Substitutions in an antibody Fv modelled against a bacterial RNA-binding S4 domain protein

This site on a bacterial RNA-binding S4 domain protein poses a mixed chemical problem. Positively charged side chains, hydrophobic residues and exposed backbone lie close together, and a binder that covers them must make up for the water it strips from each polar group. All structures and outcomes described here come from computer prediction, and none has been measured.

Target sequence: MTTESQTLTLLPGEEFIELYKVLKVQSMTSGGGEAKMVISEGLVTVDGEVETRKRKKVIAGQVVSYNGESVTIVAE

Starting Fv: VH: QVQLVQSGAEVKKPGASVKVSCKASGYTFTNSFLHWVRQAPGQGLEWMGYINLLKDVVKYNEKFRGKATMTSDTSASTAYMELSSLRSDDTAVYYCAREALFPDYIDYWGQGTTVTVSS VL: DIVMTQSPSTLSASVGDRVTITCKASQDVDDQLAWYQQKPGKAPKLLISDATSLQSGVPSRFSGSGSGTEFTLTISSLQPDDFATYFCQQYENIPWTFGQGTKLEIK

Folding the sequences together gives this model.
């Protein structure tokens, strides 16, 4: 059991971040294209539920998980 | 305003190494990716890789793995690229370039550093 | 690697002309395409991101269109400042790749 919880802070004035950008910014994937692919394949969860929409708007308080890693989106 | 200021031109002999610096200002350095792109004389642009400065993760274009080493000094807001075992076909202008944290594209470029490798 | 192919390689035009530069990707790159302008001895300058989004400070005579594998940069009325080399670049997949460039010359 090696799951580590991380946070990603929204930029000032931003209410959300698109799901694939969470993976890219956190280097959970090598880039945006890989992020989109793993989302469409059903390998990513938001708040524990599989999400296949690559541009799903993720808001503060939500938790994105992939490949044993999790990140919580926090407000600025 | 965002600025990327690179170190000066270098002339090297084959087999030597060179380390190019890129000093950033006008934004939070660690909220970005910093890319390196080269342009050989009269040629197009070639992406070499990036450093994700938020996570301290480097990704290389496989063409340059073993040739280029990308590092950073966060306290100095400075990124570095070292080229090893220089050859004449490494002669090029080398640019550093910023990708802001949430956009997926390069928005600002350094002025470029000319590296000339000649016998 | 995704190959980006621009056409034409060189374009001769006069001030006031409408010019079009095409970029073709070897694989679907969604809307993850940028256009850059580069003048001799200078770094590239971003004109358009996400295939169609004009960057702040770039004149409105520049526009981009396309998605997937075919993209177009259009200059609606060419100005003297627009004579330069233009590159497309995909950022969907690593390695990020650039088109070979289109040199826009005065006729």
């Amino acid at each position: 059991m090696t799951t580590e919880s991380q946070t990603l802070t929204l930029l000032p004035g931003e209410e959300f971040i698109e799901l694939y950008k969470v993976l890219k910014v956190q280097s959970m994937t090598s880039g945006g294209g890989e992020a989109k692919m793993v989302i469409s394949e059903g390998l990513v969860t938001v708040d524990g539920e599989v999400e296949t929409r690559k541009r799903k708007k993720v808001i503060a308080g939500q938790v994105v998980s992939y490949n044993g890693e999790s990140v919580t989106i926090v407000a600025e | 305003q965002v600025q990327l200021v690179q170190s000066g031109a270098e002339v090297k002999k084959p087999g030597a190494s060179v380390k190019v610096s890129c000093k950033a200002s006008g934004y939070t350095f660690t909220n970005s990716f910093l890319h390196w792109v080269r342009q050989a004389p009269g040629q197009g642009l070639e992406w070499m890789g990036y450093i994700n400065l938020l996570k301290d993760v480097v990704k290389y274009n496989e063409k340059f793995r073993g040739k280029a080493t990308m590092t950073s000094d966060t306290s100095a807001s400075t990124a570095y690229m070292e080229l090893s075992s220089l050859r004449s076909d490494d002669t090029a202008v080398y640019y550093c370039a910023r990708e802001a944290l949430f956009p997926d594209y390069i928005d600002y470029w350094g002025q470029g550093t000319t590296v000339t490798v000649s016998s | 690697d995704i190959v980006m192919t621009q056409s034409p390689s060189t374009l001769s035009a006069s001030v006031g002309d409408r010019v079009t530069i095409t970029c073709k990707a070897s694989q679907d790159v969604d809307d993850q395409l940028a256009w850059y302008q580069q003048k001799p001895g200078k770094a590239p300058k971003l004109l358009i991101s996400d295939a169609t989004s004009l960057q702040s400070g770039v004149p409105s005579r520049f526009s981009g269109s396309g998605s997937g594998t075919e993209f177009t940069l259009t200059i609606s009325s060419l100005q003297p400042d627009d004579f330069a080399t233009y590159f497309c670049q995909q950022y969907e997949n690593i390695p990020w790749t650039f088109g070979q460039g289109t040199k826009l010359e005065i006729k």

Binder residues carry the prefix H: or L: for the heavy or light chain, and target residues have no prefix. Numbering is sequential along each chain and follows no antibody scheme. Each variant is built on, and ranked against, the best design so far, called the parent.

In the starting model, H:Phe33, H:Leu101 and H:Phe102 cover a hydrophobic region that includes Leu11, Ile17 and Val25. The CDR-H2 loop makes hydrogen bonds to Gln6 and to the stretch from Val25 to Ser30. H:Glu99 and H:Asp104 form salt bridges with Lys24, while acidic light-chain residues meet Lys36, Lys54 and Arg55.

The variant carrying L:Asp31Trp and L:Gln32Leu is predicted to stand about level with the parent. In CDR-L1, the tryptophan trades a salt bridge with Arg55 for packing against Tyr20 and Arg55, and the leucine, like the glutamine, only grazes the target. The salt bridges from H:Asp104 to Lys24 and from L:Asp30 to Arg55 also go. New packing may offset the lost charge pairs, and the parent is kept.

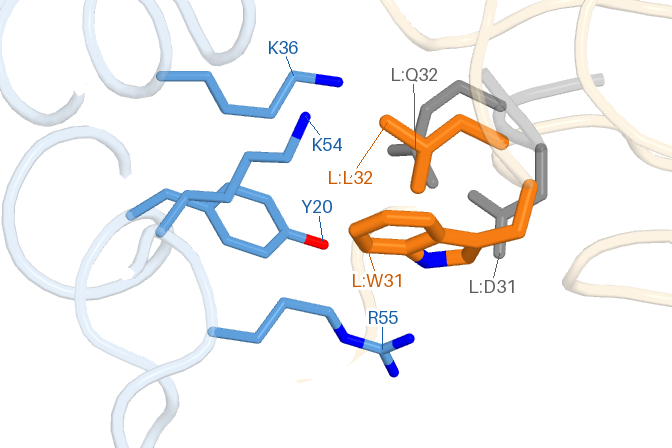
L:Asp31Trp and L:Gln32Leu near Tyr20, Lys36, Lys54 and Arg55, with old side chains in gray, new ones in orange and target residues in blue. The close-ups each come from a single predicted structure, whose polar contacts are dashed; a bond that most other predictions lack is treated as absent in the text.

When H:Lys55Phe and H:Asp104Leu are included, the binder is expected to fall far short of the parent. H:Lys55 in CDR-H2 normally hydrogen-bonds to Gln6, and H:Asp104 in CDR-H3 engages Tyr20 and Lys24. Neither hydrophobic replacement can make such polar bonds, but the variant cannot be placed reliably on the target, so its contacts are unknown. Both substitutions are dropped.

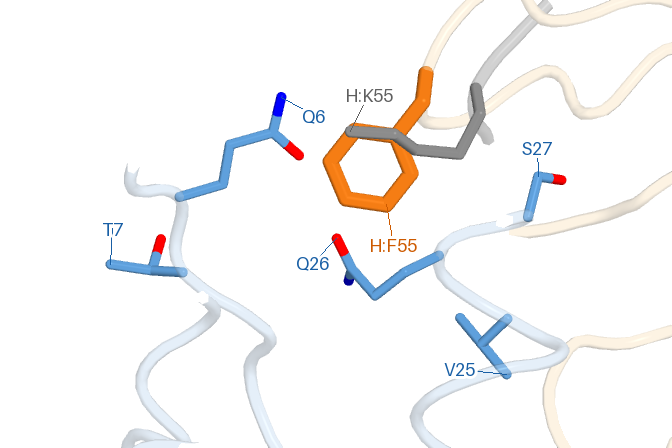
H:Lys55Phe beside Gln6, Gln26 and Ser27.

With H:Val57Ile and L:Asn93Asp applied, predicted binding is reduced. The larger isoleucine in CDR-H2 keeps little of the valine's contact with Ser27, and H:Lys55 loses its packing there too, which suggests a disturbed local fit. Position L:93 in CDR-L3 only skims Gly33 and Glu34 in either form, although an aspartate could be repelled by Glu34. The parent stands.

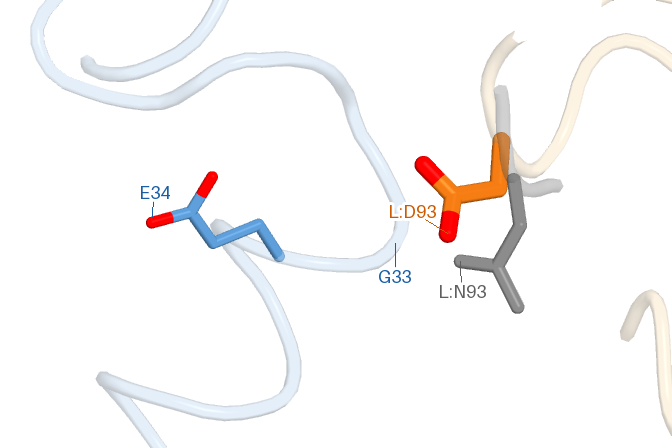
L:Asn93Asp beside Gly33 and Glu34.

If H:Lys55Arg and L:Gln32Phe are built in, the target is predicted to find the binder a far looser partner. The arginine keeps the Gln6 hydrogen bond and adds others to Gln26 and the Thr7 backbone, while the phenylalanine settles against Tyr20 and Lys36. Elsewhere, H:Tyr50 loses its bond to the Ser30 backbone, H:Asp104 its salt bridge with Lys24, and L:Asp30 its salt bridge with Arg55. These losses may outweigh the local gains, though the same bridges vanish without net cost in the tryptophan variant. The pair is set aside.

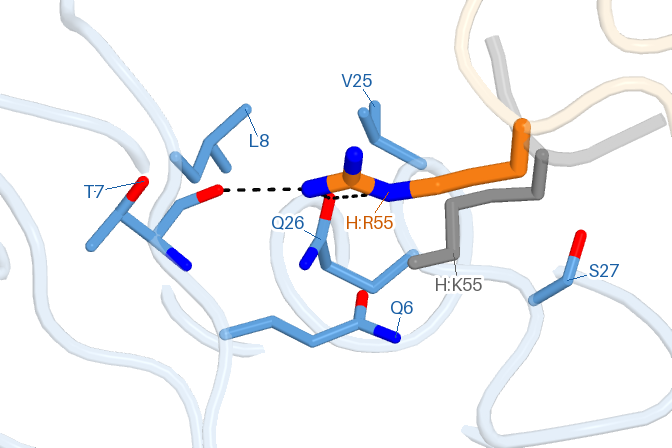
H:Lys55Arg among Gln6, Thr7, Gln26 and Ser27.

The single substitution H:Asn52Tyr ranks far below the parent in the prediction and is not retained. This CDR-H2 asparagine hydrogen-bonds to both Ser27 and the Val25 backbone. A bulky ring probably cannot reproduce the geometry of that compact amide, although no dependable model of the variant complex is available to confirm this.

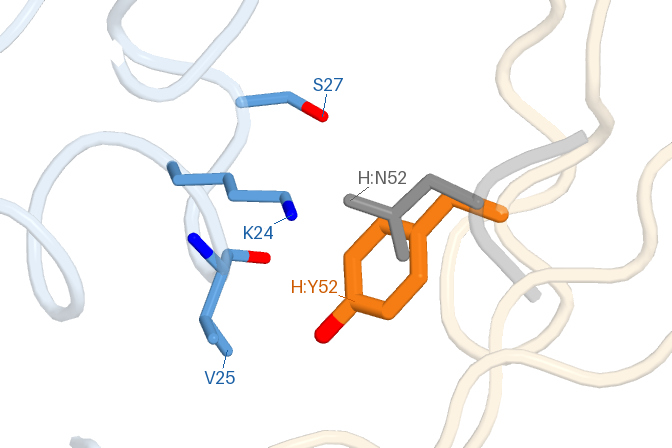
H:Asn52Tyr overlaid on the parent's pose, with Lys24, Val25 and Ser27.

As long as H:Phe33Pro and L:Glu92Arg are present, the binder is expected to trail the parent by a wide margin. In the parent, H:Phe33 of CDR-H1 rests on Lys24 and Val25, and L:Glu92 of CDR-L3 makes a salt bridge with Lys36 and a backbone hydrogen bond with Gly33. The variant's binding mode is uncertain. Losing the aromatic ring or placing a positive charge near Lys36 could each be responsible, and neither change is kept.

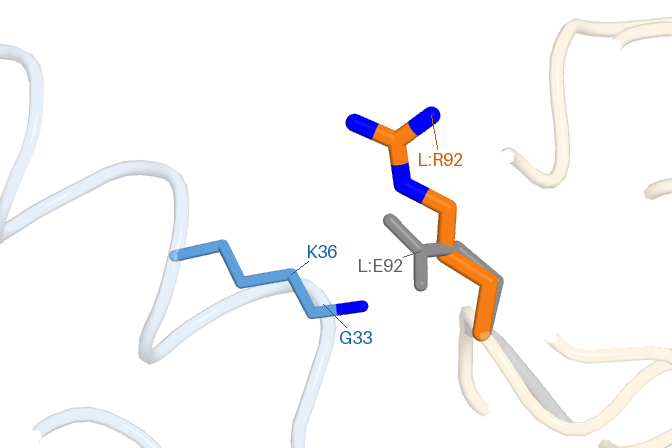
L:Glu92Arg overlaid on the parent's pose, with Gly33 and Lys36.

With H:Lys55Arg and L:Asp30Lys applied, modelled binding is greatly reduced. The arginine still lies against Gln26 and Ser27 but bonds to the Gln26 backbone instead of Gln6. In CDR-L1, the aspartate's salt bridges with Lys36, Lys54 and Arg55 disappear, and the lysine finds no lasting partner. Charge reversal beside this basic cluster is a plausible cause, though it is not tested alone. The parent is unchanged.

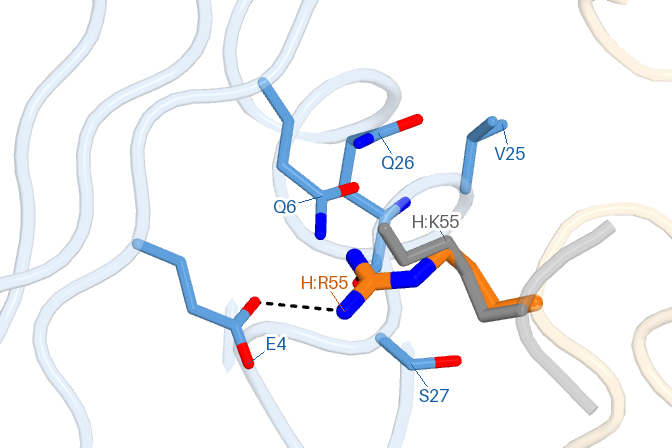
H:Lys55Arg with Glu4, Gln6, Gln26 and Ser27.

If L:Ile94Pro is introduced, the target gains a partner predicted to be tighter. The isoleucine in CDR-L3 only brushes Ser30, whereas proline packs against it, even as H:Phe33 loses its packing with Lys24 and H:Lys55 with Ser27. The compact ring may seat the loop more snugly in this background. This variant becomes the parent.

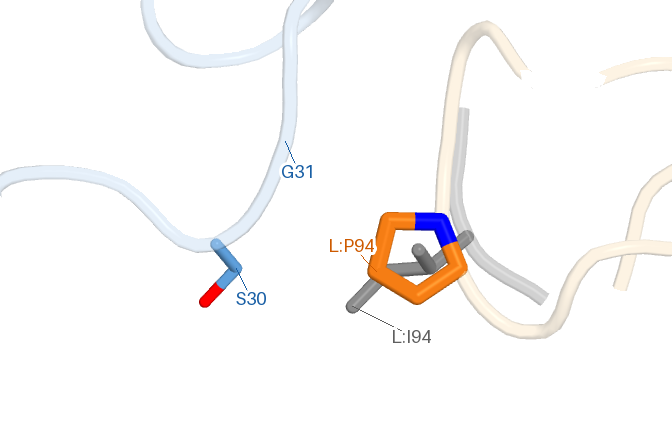
L:Ile94Pro beside Ser30 and Gly31.

The pair H:Glu99Asp and H:Phe102Leu is computed to underperform the parent severely. Both shorten CDR-H3 side chains. Aspartate keeps the charge but loses the Lys24 salt bridge, apparently for lack of reach. Leucine still touches Leu11 and Ile17 but gives up Leu10, Glu14 and a hydrogen bond from its backbone to Lys21. New backbone bonds from L:Tyr91 and L:Glu92 do not make up the difference, and the pair is discarded.

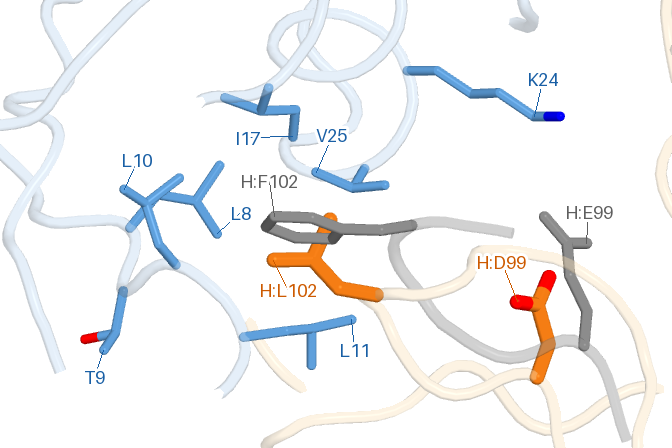
H:Phe102Leu and H:Glu99Asp with Leu10, Leu11, Ile17, Lys24 and Val25.

When H:Pro103Ser and L:Tyr91His are included, the binder is expected to outbind the parent. Neither position, in CDR-H3 and CDR-L3 respectively, holds a stable target contact before or after, so direct contacts do not explain the gain. H:Phe102 gains packing with Val25 and H:Asp104 shifts its packing from Lys24 to Tyr20, perhaps because the loop adjusts once the proline is gone. Both substitutions pass into the new parent.

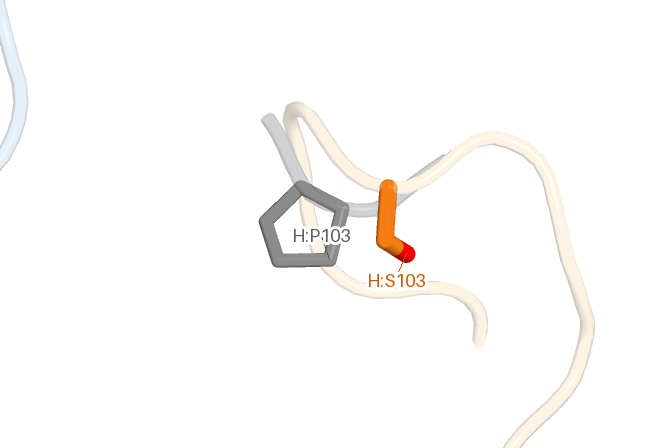
H:Pro103Ser, with no target residue near enough to be drawn.

With H:Lys55Arg and H:Glu99Ala applied, computed binding is weakened. Arginine adds a hydrogen bond to the Thr7 backbone, but alanine cannot pair with Lys24. H:Asn31 also slips from Leu11, and H:Asp104 loses its packing with Tyr20. The result fits a role for the H:Glu99 salt bridge, although the arginine may share the cost. Neither is carried forward.

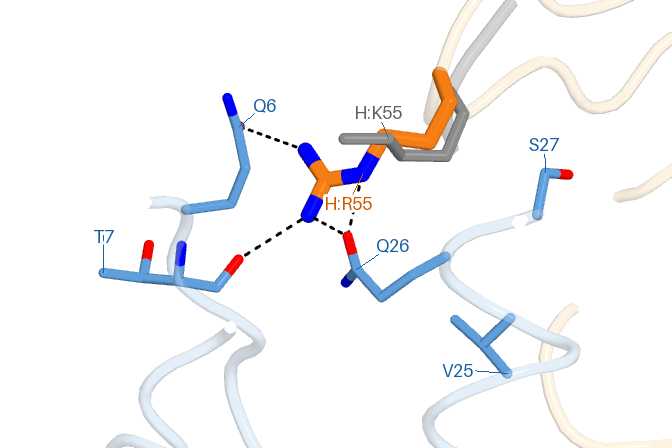
H:Lys55Arg near Gln6, Thr7 and Gln26.

If H:Lys59Thr and L:Asp31Ile are built in, the target is predicted to find the binder much the same partner. Threonine removes a marginal CDR-H2 contact with Ser30. Isoleucine forfeits the salt bridge with Arg55, which picks up a hydrogen bond from L:Gln32 instead. As with tryptophan, the charge at L:31 seems dispensable. The parent is retained.

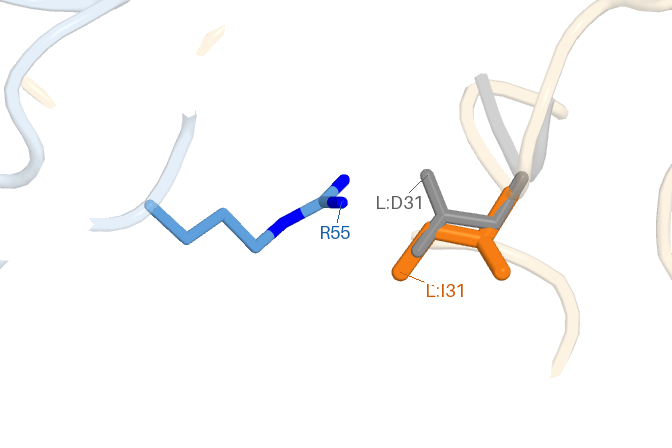
L:Asp31Ile beside Arg55.

The variant carrying H:Asp104Gln and L:Pro94Ile is predicted to outperform the parent, and replaces it. Glutamine gives up the Tyr20 hydrogen bond and the Lys24 salt bridge and lies against Tyr20 and Lys21. The restored isoleucine now packs against Ser30, as does H:Lys59, and H:Tyr50 bonds to the Ser30 backbone. A neutral amide may suffice because H:Glu99 already pairs with Lys24, and proline may offer little once isoleucine reaches Ser30. The two contributions cannot be separated.

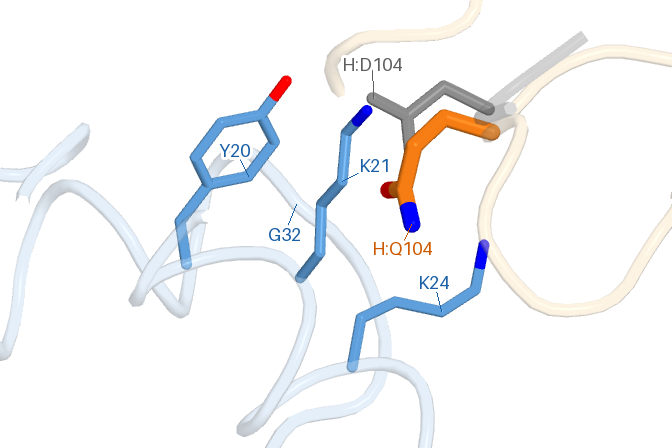
H:Asp104Gln with Tyr20, Lys21, Lys24 and Gly32.

As long as H:Glu99Asp and L:Gln32Ile are present, the binder is expected to lag far behind the parent. The shorter acid again fails to hold Lys24, while the isoleucine stays at the fringe of Tyr20, Lys36 and Arg55. H:Phe33 also loses Lys24, and H:Tyr50 and H:Lys59 lose Ser30. Insufficient reach at H:99 is the more visible explanation, and the pair is not adopted.

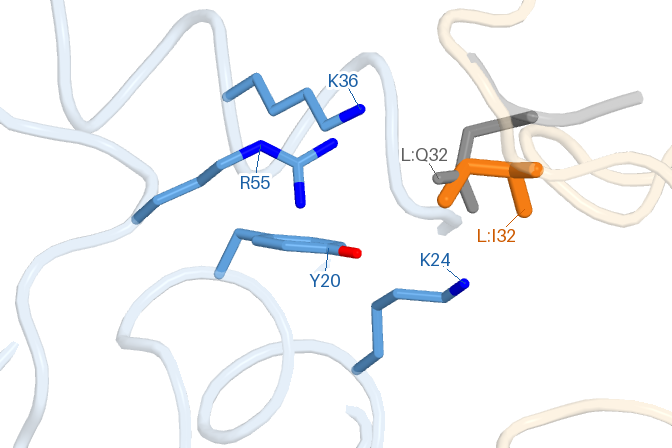
L:Gln32Ile with Tyr20, Lys24, Lys36 and Arg55.

With H:Tyr50Arg and H:Asn52Asp applied, predicted binding is sharply reduced. Arginine bonds to Ser27 instead of the Ser30 backbone, and aspartate loses the asparagine's bonds to Val25 and Ser27, possibly because it lacks the amide's hydrogen donor. The binder shifts on the target, gaining light-chain bonds to Lys24 while H:Lys55 parts from Gln6 and Gln26. The parent stays.

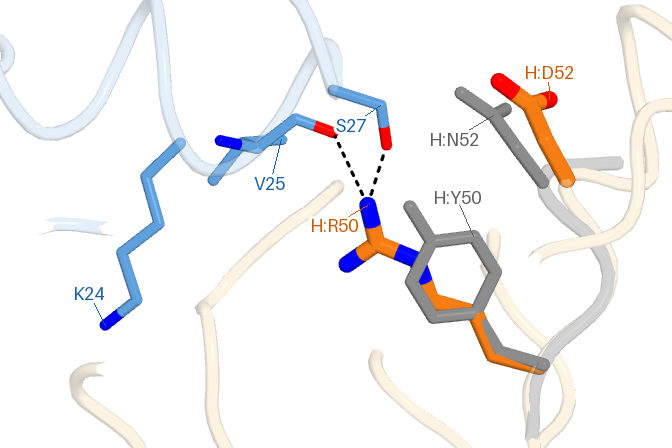
H:Asn52Asp and H:Tyr50Arg with Lys24, Val25 and Ser27, the parent overlaid on the variant's pose.

The best design of the series differs from the start by H:Pro103Ser, H:Asp104Gln and L:Tyr91His. It is predicted to rank far above the starting Fv, and its interface is modelled with confidence.

Its sequence is: VH: QVQLVQSGAEVKKPGASVKVSCKASGYTFTNSFLHWVRQAPGQGLEWMGYINLLKDVVKYNEKFRGKATMTSDTSASTAYMELSSLRSDDTAVYYCAREALFSQYIDYWGQGTTVTVSS VL: DIVMTQSPSTLSASVGDRVTITCKASQDVDDQLAWYQQKPGKAPKLLISDATSLQSGVPSRFSGSGSGTEFTLTISSLQPDDFATYFCQQHENIPWTFGQGTKLEIK

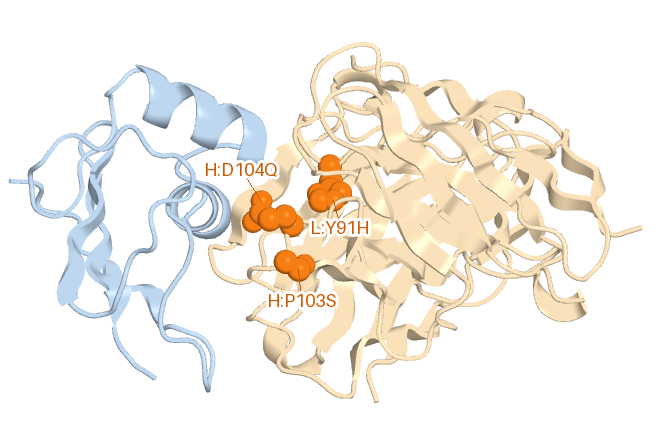
The final complex, with the target in pale blue, the binder in pale orange and side chains that differ from the start as orange spheres.

The predictions favor a binder that meets this target's positive charges with well-placed acids: a glutamate at H:99 long enough to reach Lys24, an aspartate at L:30 facing Lys36, Lys54 and Arg55, and a glutamate at L:92 beside Lys36. They favor large hydrophobic side chains at H:33, H:101 and H:102 over Val25 and the Leu8, Leu11 and Ile17 patch. In CDR-H2, the small amide of H:Asn52 has the most direct support, accompanied by hydrogen bonds from H:Tyr50 and H:Lys55. Not every salt bridge appears necessary, since L:31 tolerates hydrophobic residues and the best design has glutamine at H:104. Either proline or isoleucine at L:94 can cover Ser30, and serine at H:103 with histidine at L:91 seems to help indirectly. Although most evidence comes from paired substitutions, the predictions argue against reversing the light-chain charges, shortening H:99 or H:102, replacing H:Lys55, and putting bulk or charge at H:52.